Client: The target is a peptidylprolyl isomerase from the FCB group, possibly a single domain of it: MRAAHIVVDNEALAEVLLTKAKAGADFSLLARTHSKDPSGSDGGDLGPFKPGDLIPAFEQLVQSLAPGDVGGALKTPRGFHVIKRIY

The starting nanobody, numbered sequentially along its chain, is: QVQLQESGGGLVQAGGSLRLSCAASGRTVSRIAMGWFRQAPGKEREFVATIDSSGDDTYYTDSVKGRFTISRDNAKNTVYLQMNSLKPDDTAVYYCAATRHSTAIFLSPKFYPYWGQGTQVTVSS

Consultant: Every structure and every effect on binding discussed here is computed by a predictive model, not measured.

Client: What happens on changing the binder's threonine 103 to leucine and lysine 110 to valine?

Consultant: The pair is predicted to be damaging. In CDR3, Thr103 rests against the target's Val7 and His81, whereas leucine meets His5 instead. Lys110 forms a salt bridge with target Asp53 and hydrogen-bonds to the backbone of target Pro48, and the short, uncharged valine can do neither. Either change could be responsible.

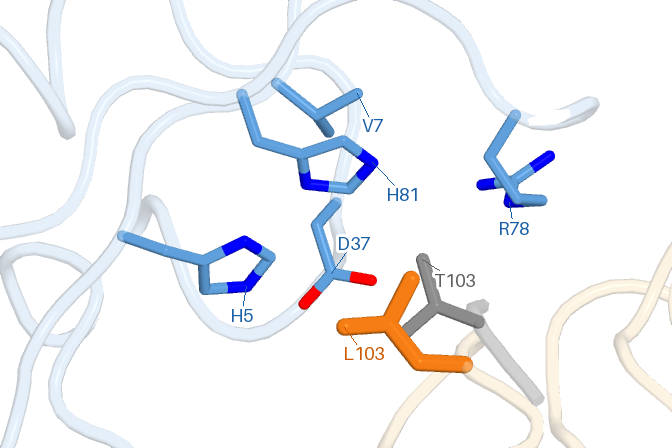
Threonine 103 to leucine near target His5, Val7 and His81, with the old side chain gray, the new one orange and target residues blue. The close-ups each come from a single predicted structure, whose polar contacts are dashed; the text goes by what most predictions agree on, which may be fewer bonds.

Client: What about aspartate 52 to asparagine with lysine 110 to asparagine?

Consultant: This mutant is inferior by the score. Asp52, in CDR2, pairs with the target's Arg78, but neutral asparagine only grazes it. Asn110 finds no lasting partner. Binder Asp56 picks up a salt bridge to Arg78, apparently without making up for the lost charge pairs.

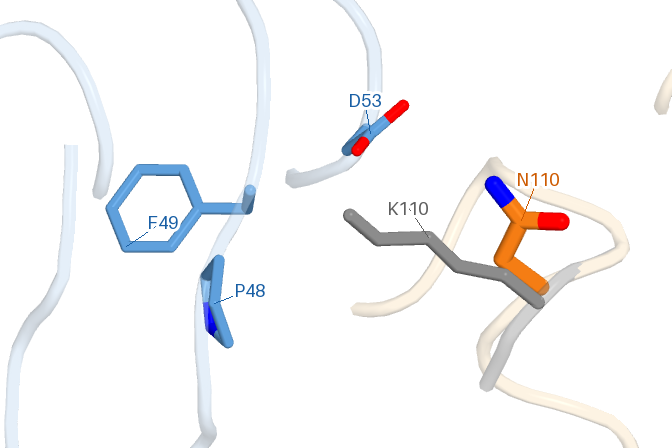
Lysine 110 to asparagine beside target Pro48, Phe49 and Asp53.

Client: And threonine 103 to aspartate?

Consultant: That is expected to enhance affinity, and it becomes the baseline. Aspartate gives up contact with target Val7 but hydrogen-bonds to target Thr76 and His81 and lies against Arg78. Binder Asp56 and Ser102 also engage that arginine. These polar gains seem to outweigh having the target's like-charged Asp37 nearby.

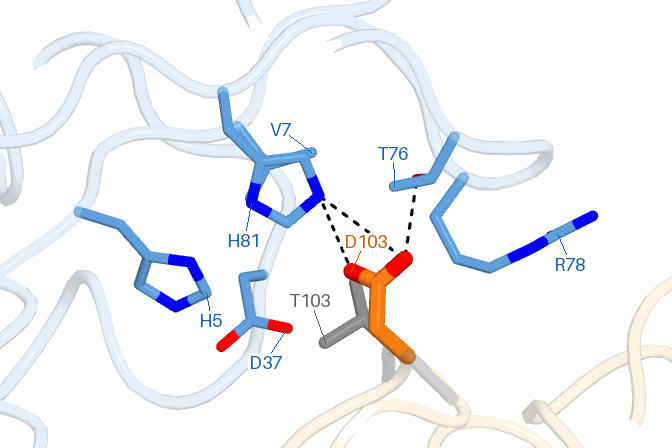
Threonine 103 to aspartate among target Asp37, Thr76, Arg78 and His81.

Client: How does isoleucine 32 to tyrosine fare with phenylalanine 111 to leucine?

Consultant: The modelled interface improves, so both changes carry forward. In CDR1, Ile32 has no stable contact, while the longer tyrosine reaches target Pro38, and aromatic rings sit well against proline. In CDR3, Leu111 keeps phenylalanine's contact with target Asp53 but loses Leu54. Binder His101 also gains a hydrogen bond to target His5. The credit cannot be divided between the changes.

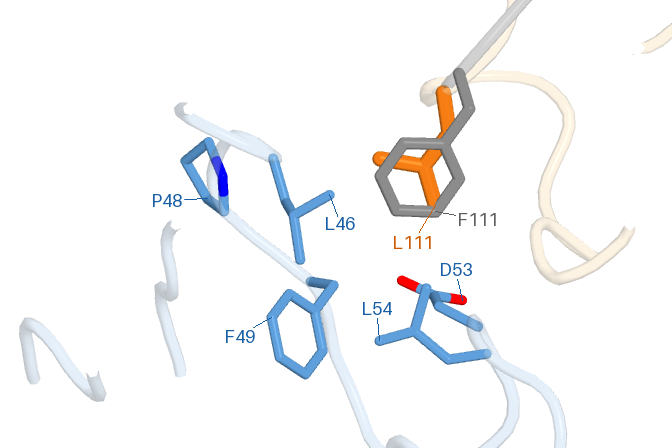
Phenylalanine 111 to leucine near target Phe49, Asp53 and Leu54.

Client: Then tyrosine 32 to phenylalanine and leucine 107 to phenylalanine?

Consultant: Together they are expected to reduce affinity. Phe32 still touches target Pro38, and Phe107, in CDR3, keeps leucine's backbone hydrogen bond to target Asp53 and its packing along Asp53, Leu54 and Ile55. Binder Asp103 packs less against target His81, but the changed residues' own contacts do not explain the decline.

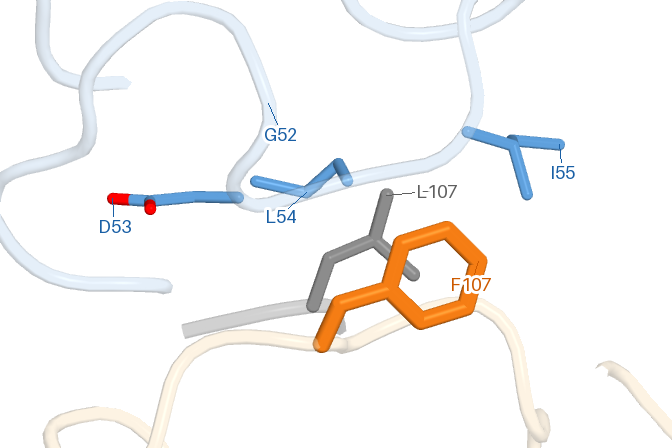
Leucine 107 to phenylalanine along target Asp53, Leu54 and Ile55.

Client: What does aspartate 57 to serine do?

Consultant: It is predicted to be tolerated, with no real gain, so the baseline stays. Either side chain rests on target Pro77, suggesting that this CDR2 position does not need its charge.

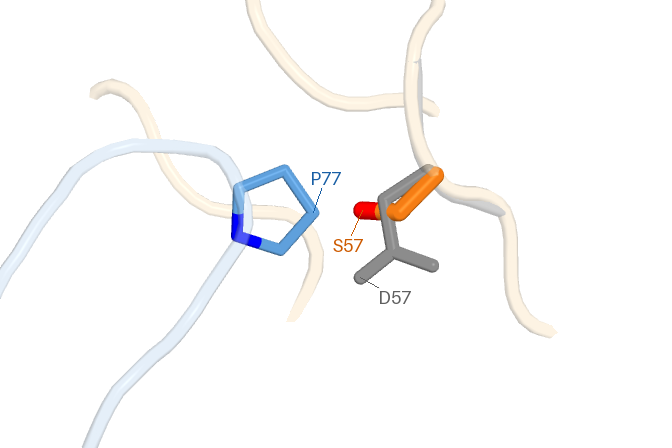
Aspartate 57 to serine beside target Pro77.

Client: And serine 54 to aspartate with isoleucine 105 to tyrosine?

Consultant: The modelled interface deteriorates sharply. In CDR2, position 54 trades a hydrogen bond with target Arg78 for a salt bridge. In CDR3, Tyr105 retains isoleucine's backbone bond to target Ile55 and its packing on Ile55 and Phe58, but extends to Thr76 and His81. Those are the partners of binder Asp103, which loses its packing on His81, so the ring may be crowding it.

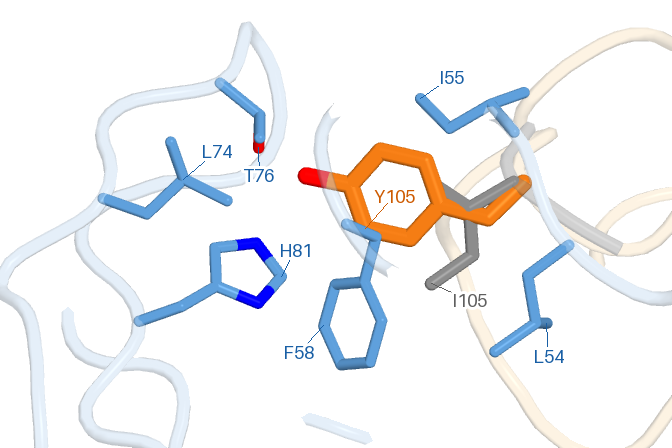
Isoleucine 105 to tyrosine among target Ile55, Phe58, Thr76 and His81.

Client: What about aspartate 103 to arginine and leucine 111 to aspartate?

Consultant: This mutant is far inferior by the score. Arg103 keeps the hydrogen bond to target Thr76 but loses the one to His81, and it puts a positive charge against Arg78. Asp111 only brushes target Asp53 and Leu54, bringing an acid toward another acid. Both charges look poorly placed, though their effects cannot be separated.

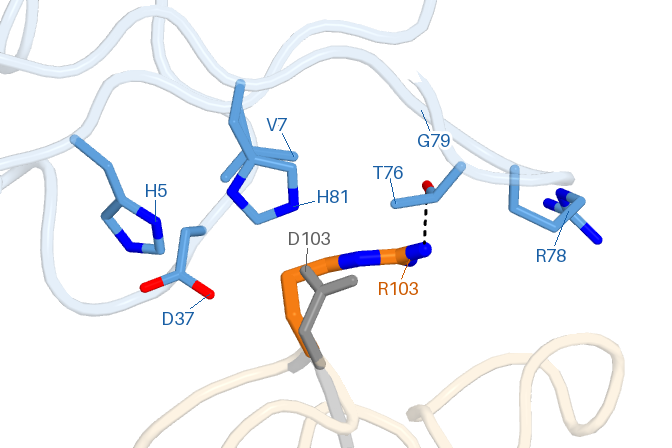
Aspartate 103 to arginine near target Thr76, Arg78 and His81.

Client: How about serine 108 to lysine?

Consultant: It is predicted to diminish binding greatly. Ser108, in CDR3, hydrogen-bonds to target Asp53. Lysine merely lies against that residue, forming no salt bridge despite the opposite charge. A small side chain probably fits this close approach better.

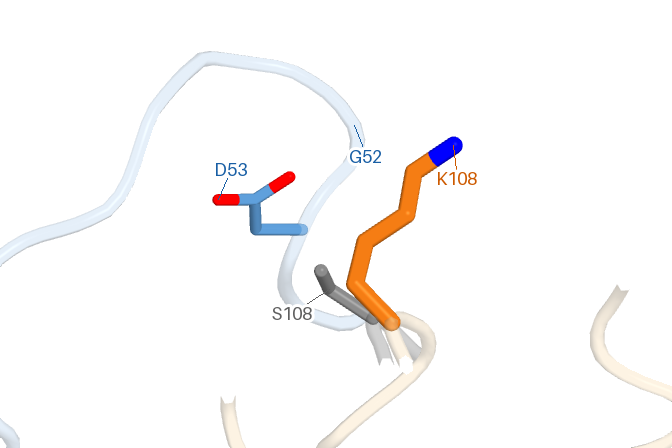
Serine 108 to lysine beside target Gly52 and Asp53.

Client: And aspartate 56 to tyrosine with histidine 101 to leucine?

Consultant: The pair is predicted to be severely damaging, and the model cannot place the binder reliably. In the baseline, CDR2's Asp56 forms a salt bridge with target Arg78, while CDR3's His101 hydrogen-bonds to target His5 and Asp37 and touches Leu46. The changes remove the groups making those polar links, but the new contacts are unknown.

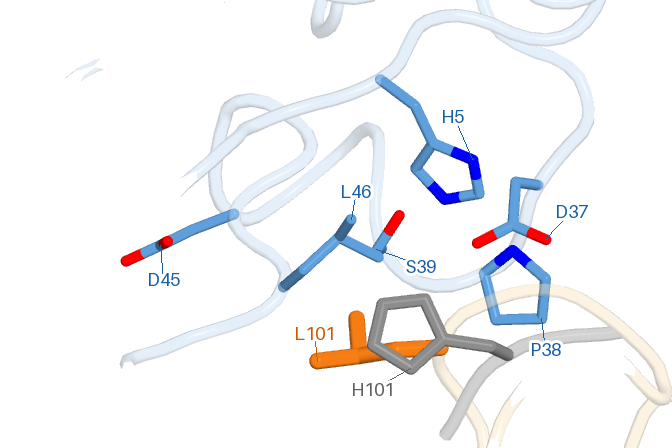
Histidine 101 to leucine, overlaid on the earlier design's pose, near target His5, Asp37 and Leu46.

Client: What follows from threonine 28 to glycine and leucine 111 to phenylalanine?

Consultant: This mutant is superior by the score and becomes the baseline. Position 28, in CDR1, has no persistent target contact either way. The restored Phe111 reaches target Leu54 as well as Asp53, and binder Lys110 regains its bond to the backbone of target Pro48. Binder Arg100 replaces Arg31 and Tyr32 against target Pro38. The ring plausibly helps, although glycine could contribute through loop shape.

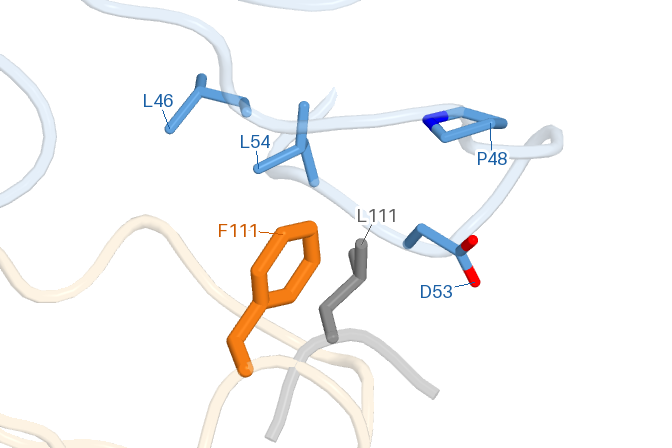
Leucine 111 to phenylalanine near target Pro48, Asp53 and Leu54.

Client: What about aspartate 52 to asparagine by itself?

Consultant: It is expected to reduce affinity. Asn52 still touches target Arg78, but without a salt bridge. Binder Ser54, Asp56 and Ser102 also lose their links to that arginine, while binder Ser53 gains a hydrogen bond to it. The charge at 52 appears to organize this cluster.

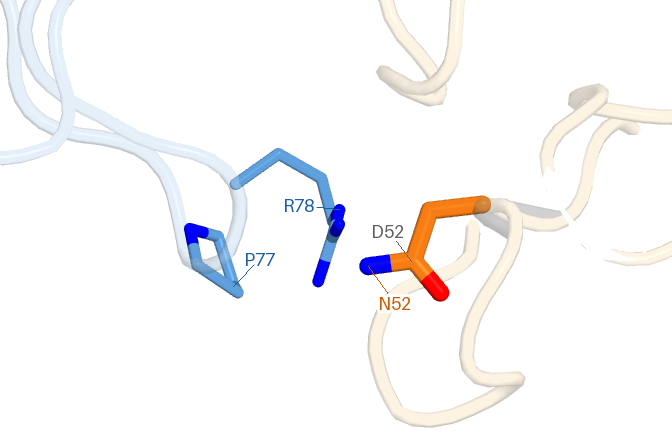
Aspartate 52 to asparagine beside target Pro77 and Arg78.

Client: And tyrosine 59 to isoleucine with phenylalanine 111 to valine?

Consultant: The modelled interface deteriorates. Tyr59, in CDR2, covers target Ile55 and Pro56, whereas isoleucine hardly reaches Ile55. Val111 keeps target Asp53 but loses Leu54. Both changes shrink an aromatic side chain, so reduced nonpolar packing is a likely cause.

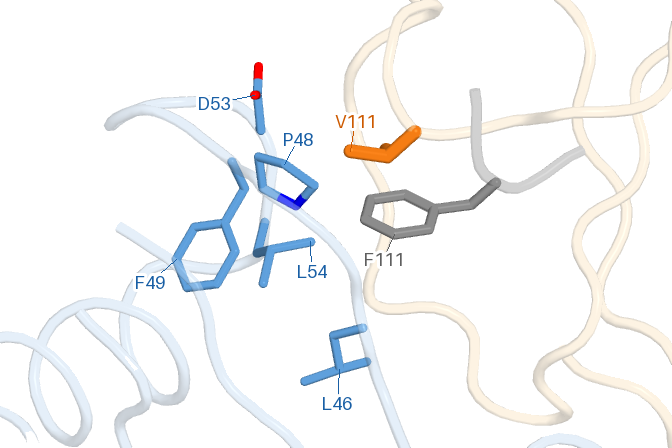
Phenylalanine 111 to valine near target Asp53 and Leu54.

Client: How do aspartate 57 to glutamate and aspartate 103 to leucine fare?

Consultant: They are predicted to diminish binding substantially. Glu57 rests on target Pro77 just as aspartate does. Leu103 touches target His5 and Arg78 but cannot hydrogen-bond to Thr76 or His81, and binder Ser54 and Asp56 lose their bonds to Arg78. That makes position 103 the likelier cause.

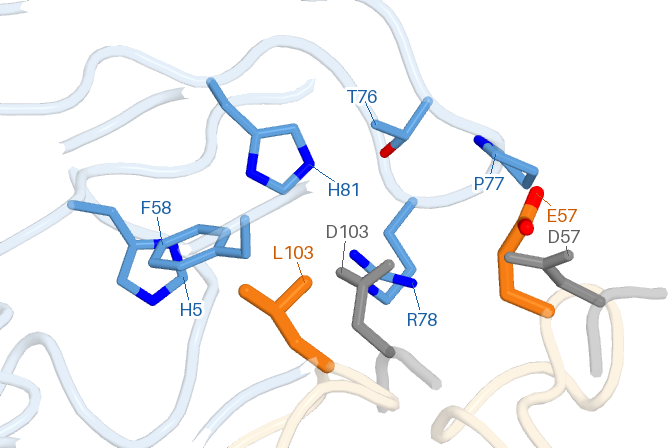
Aspartate 103 to leucine and aspartate 57 to glutamate, with target Thr76, Pro77, Arg78 and His81.

Client: What about aspartate 56 to tyrosine with aspartate 57 to serine?

Consultant: This mutant is inferior by the score. Tyr56 makes no consistent contact, giving up aspartate's packing on target Pro77 and salt bridge with Arg78. Ser57 stays on Pro77 and is tolerated alone in an earlier baseline, so the loss probably comes from position 56.

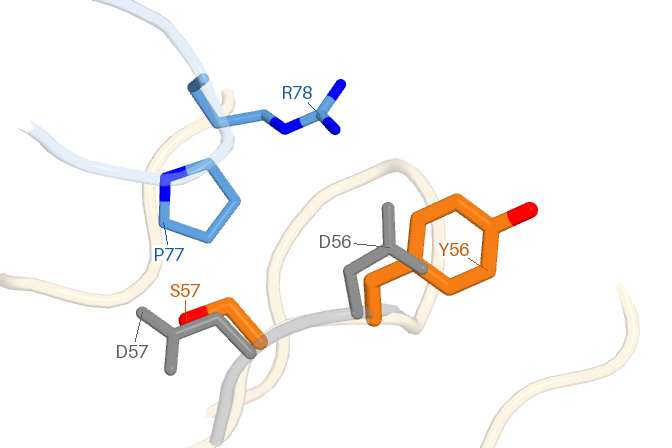
Aspartate 56 to tyrosine and aspartate 57 to serine beside target Pro77 and Arg78.

Client: And aspartate 52 to asparagine with arginine 100 to histidine?

Consultant: A large drop in affinity is expected. Asn52 leaves target Arg78 and only skims Pro77, and binder Ser54 and Asp56 again lose their bonds to the arginine. In CDR3, His100 scarcely reaches target Pro38, where the longer Arg100 rests. The decline exceeds that with Asn52 alone, suggesting that histidine adds a cost.

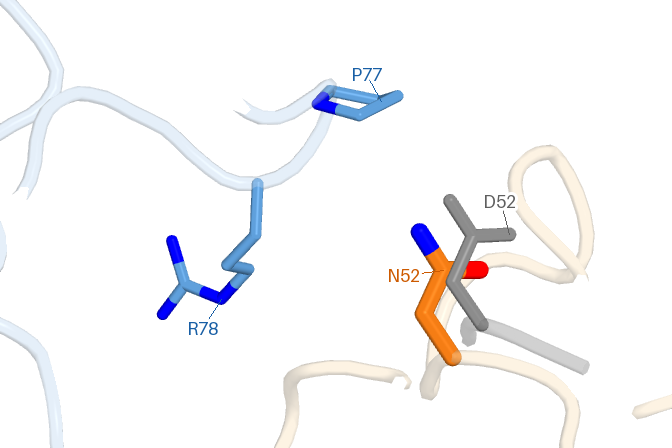
Aspartate 52 to asparagine near target Pro77 and Arg78.

Client: What happens with aspartate 103 to leucine and leucine 107 to tyrosine?

Consultant: The mutant is far inferior by the score. Leu103 again forfeits the hydrogen bonds to target Thr76 and His81. Tyr107 keeps the backbone bond to target Asp53, but its packing shifts from Asp53 toward target Pro56, which binder Tyr59 no longer touches. The rings may compete, although the lost aspartate could account for much of the drop.

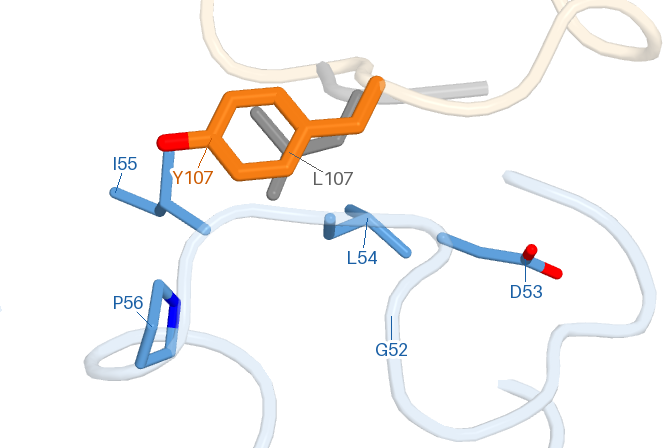
Leucine 107 to tyrosine along target Asp53, Leu54, Ile55 and Pro56.

Client: What does alanine 104 to glycine do?

Consultant: It is predicted to be highly damaging. Both residues make only glancing contact with target Ile55, so direct packing does not explain it. Glycine may loosen CDR3: binder Asp103 moves near the like-charged target Asp37, and binder Ser54 and Asp56 lose their bonds to target Arg78.

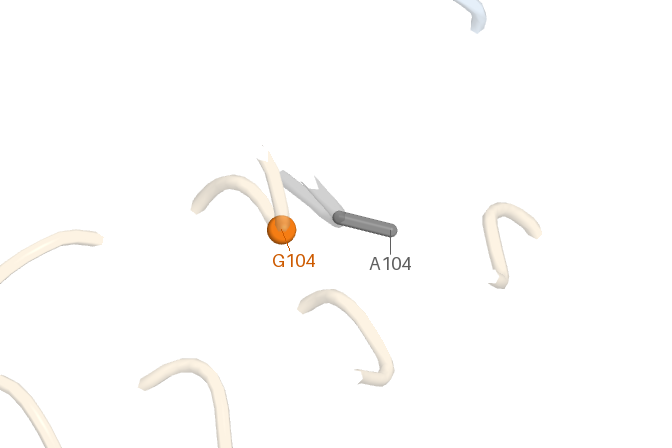
Alanine 104 to glycine, with no target residue close enough to be drawn.

Client: And serine 54 to aspartate with lysine 110 to arginine?

Consultant: The pair is predicted to be tolerated, leaving the baseline in place. Asp54 turns a hydrogen bond with target Arg78 into a salt bridge. Arg110 keeps the bond to the backbone of target Pro48 but loses lysine's contacts with Phe49 and Asp53. Gain and loss may cancel. This also points to Tyr105 as the main problem in the earlier mutant containing Asp54.

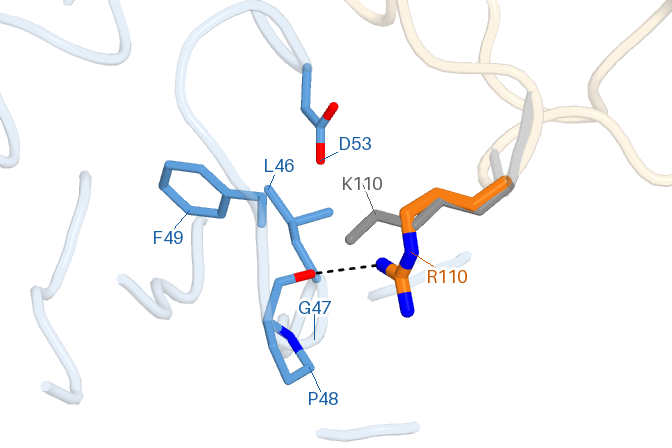
Lysine 110 to arginine near target Pro48, Phe49 and Asp53.

Client: Which design is best overall?

Consultant: The one carrying threonine 28 to glycine, isoleucine 32 to tyrosine and threonine 103 to aspartate, with Phe111 restored. It is far superior to the start by the score, and its interface is confidently predicted. Its sequence is: QVQLQESGGGLVQAGGSLRLSCAASGRGVSRYAMGWFRQAPGKEREFVATIDSSGDDTYYTDSVKGRFTISRDNAKNTVYLQMNSLKPDDTAVYYCAATRHSDAIFLSPKFYPYWGQGTQVTVSS

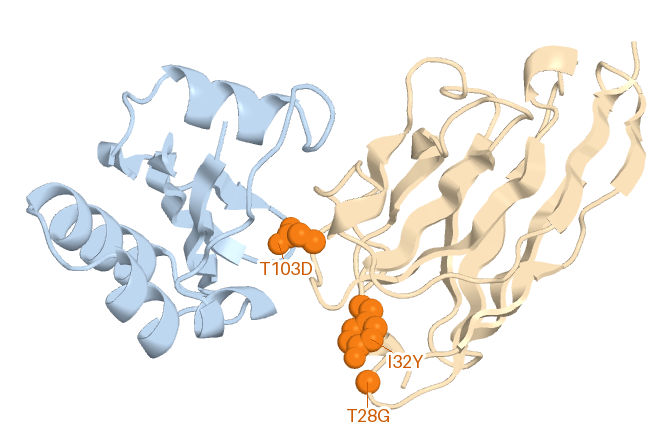
The final complex, with the target pale blue, the binder pale orange and side chains that differ from the start as orange spheres.

Client: So what does this target want from a binder?

Consultant: The predictions favor an acidic, polar cluster around target Arg78, built from binder Asp52, Ser54 and Asp56, with Asp103 bonding to target Thr76 and His81. Binder His101 supplies a hydrogen bond to target Asp37, and Arg100 reaches target Pro38.

Along the target's Asp53 to Ile55 stretch, they favor backbone hydrogen bonds and fitted nonpolar packing: aliphatic Ile105 and Leu107, flanked by aromatic Tyr59, Phe106 and Phe111. Position 108 suits a small serine, and 110 a long, positive side chain. Position 57 tolerates serine.

The clearest things to avoid are neutralizing binder Asp52, glycine at 104 and lysine at 108. Paired changes also argue against leucine or arginine at 103, tyrosine at 56, rings at 105 or 107, and shrinking Tyr59.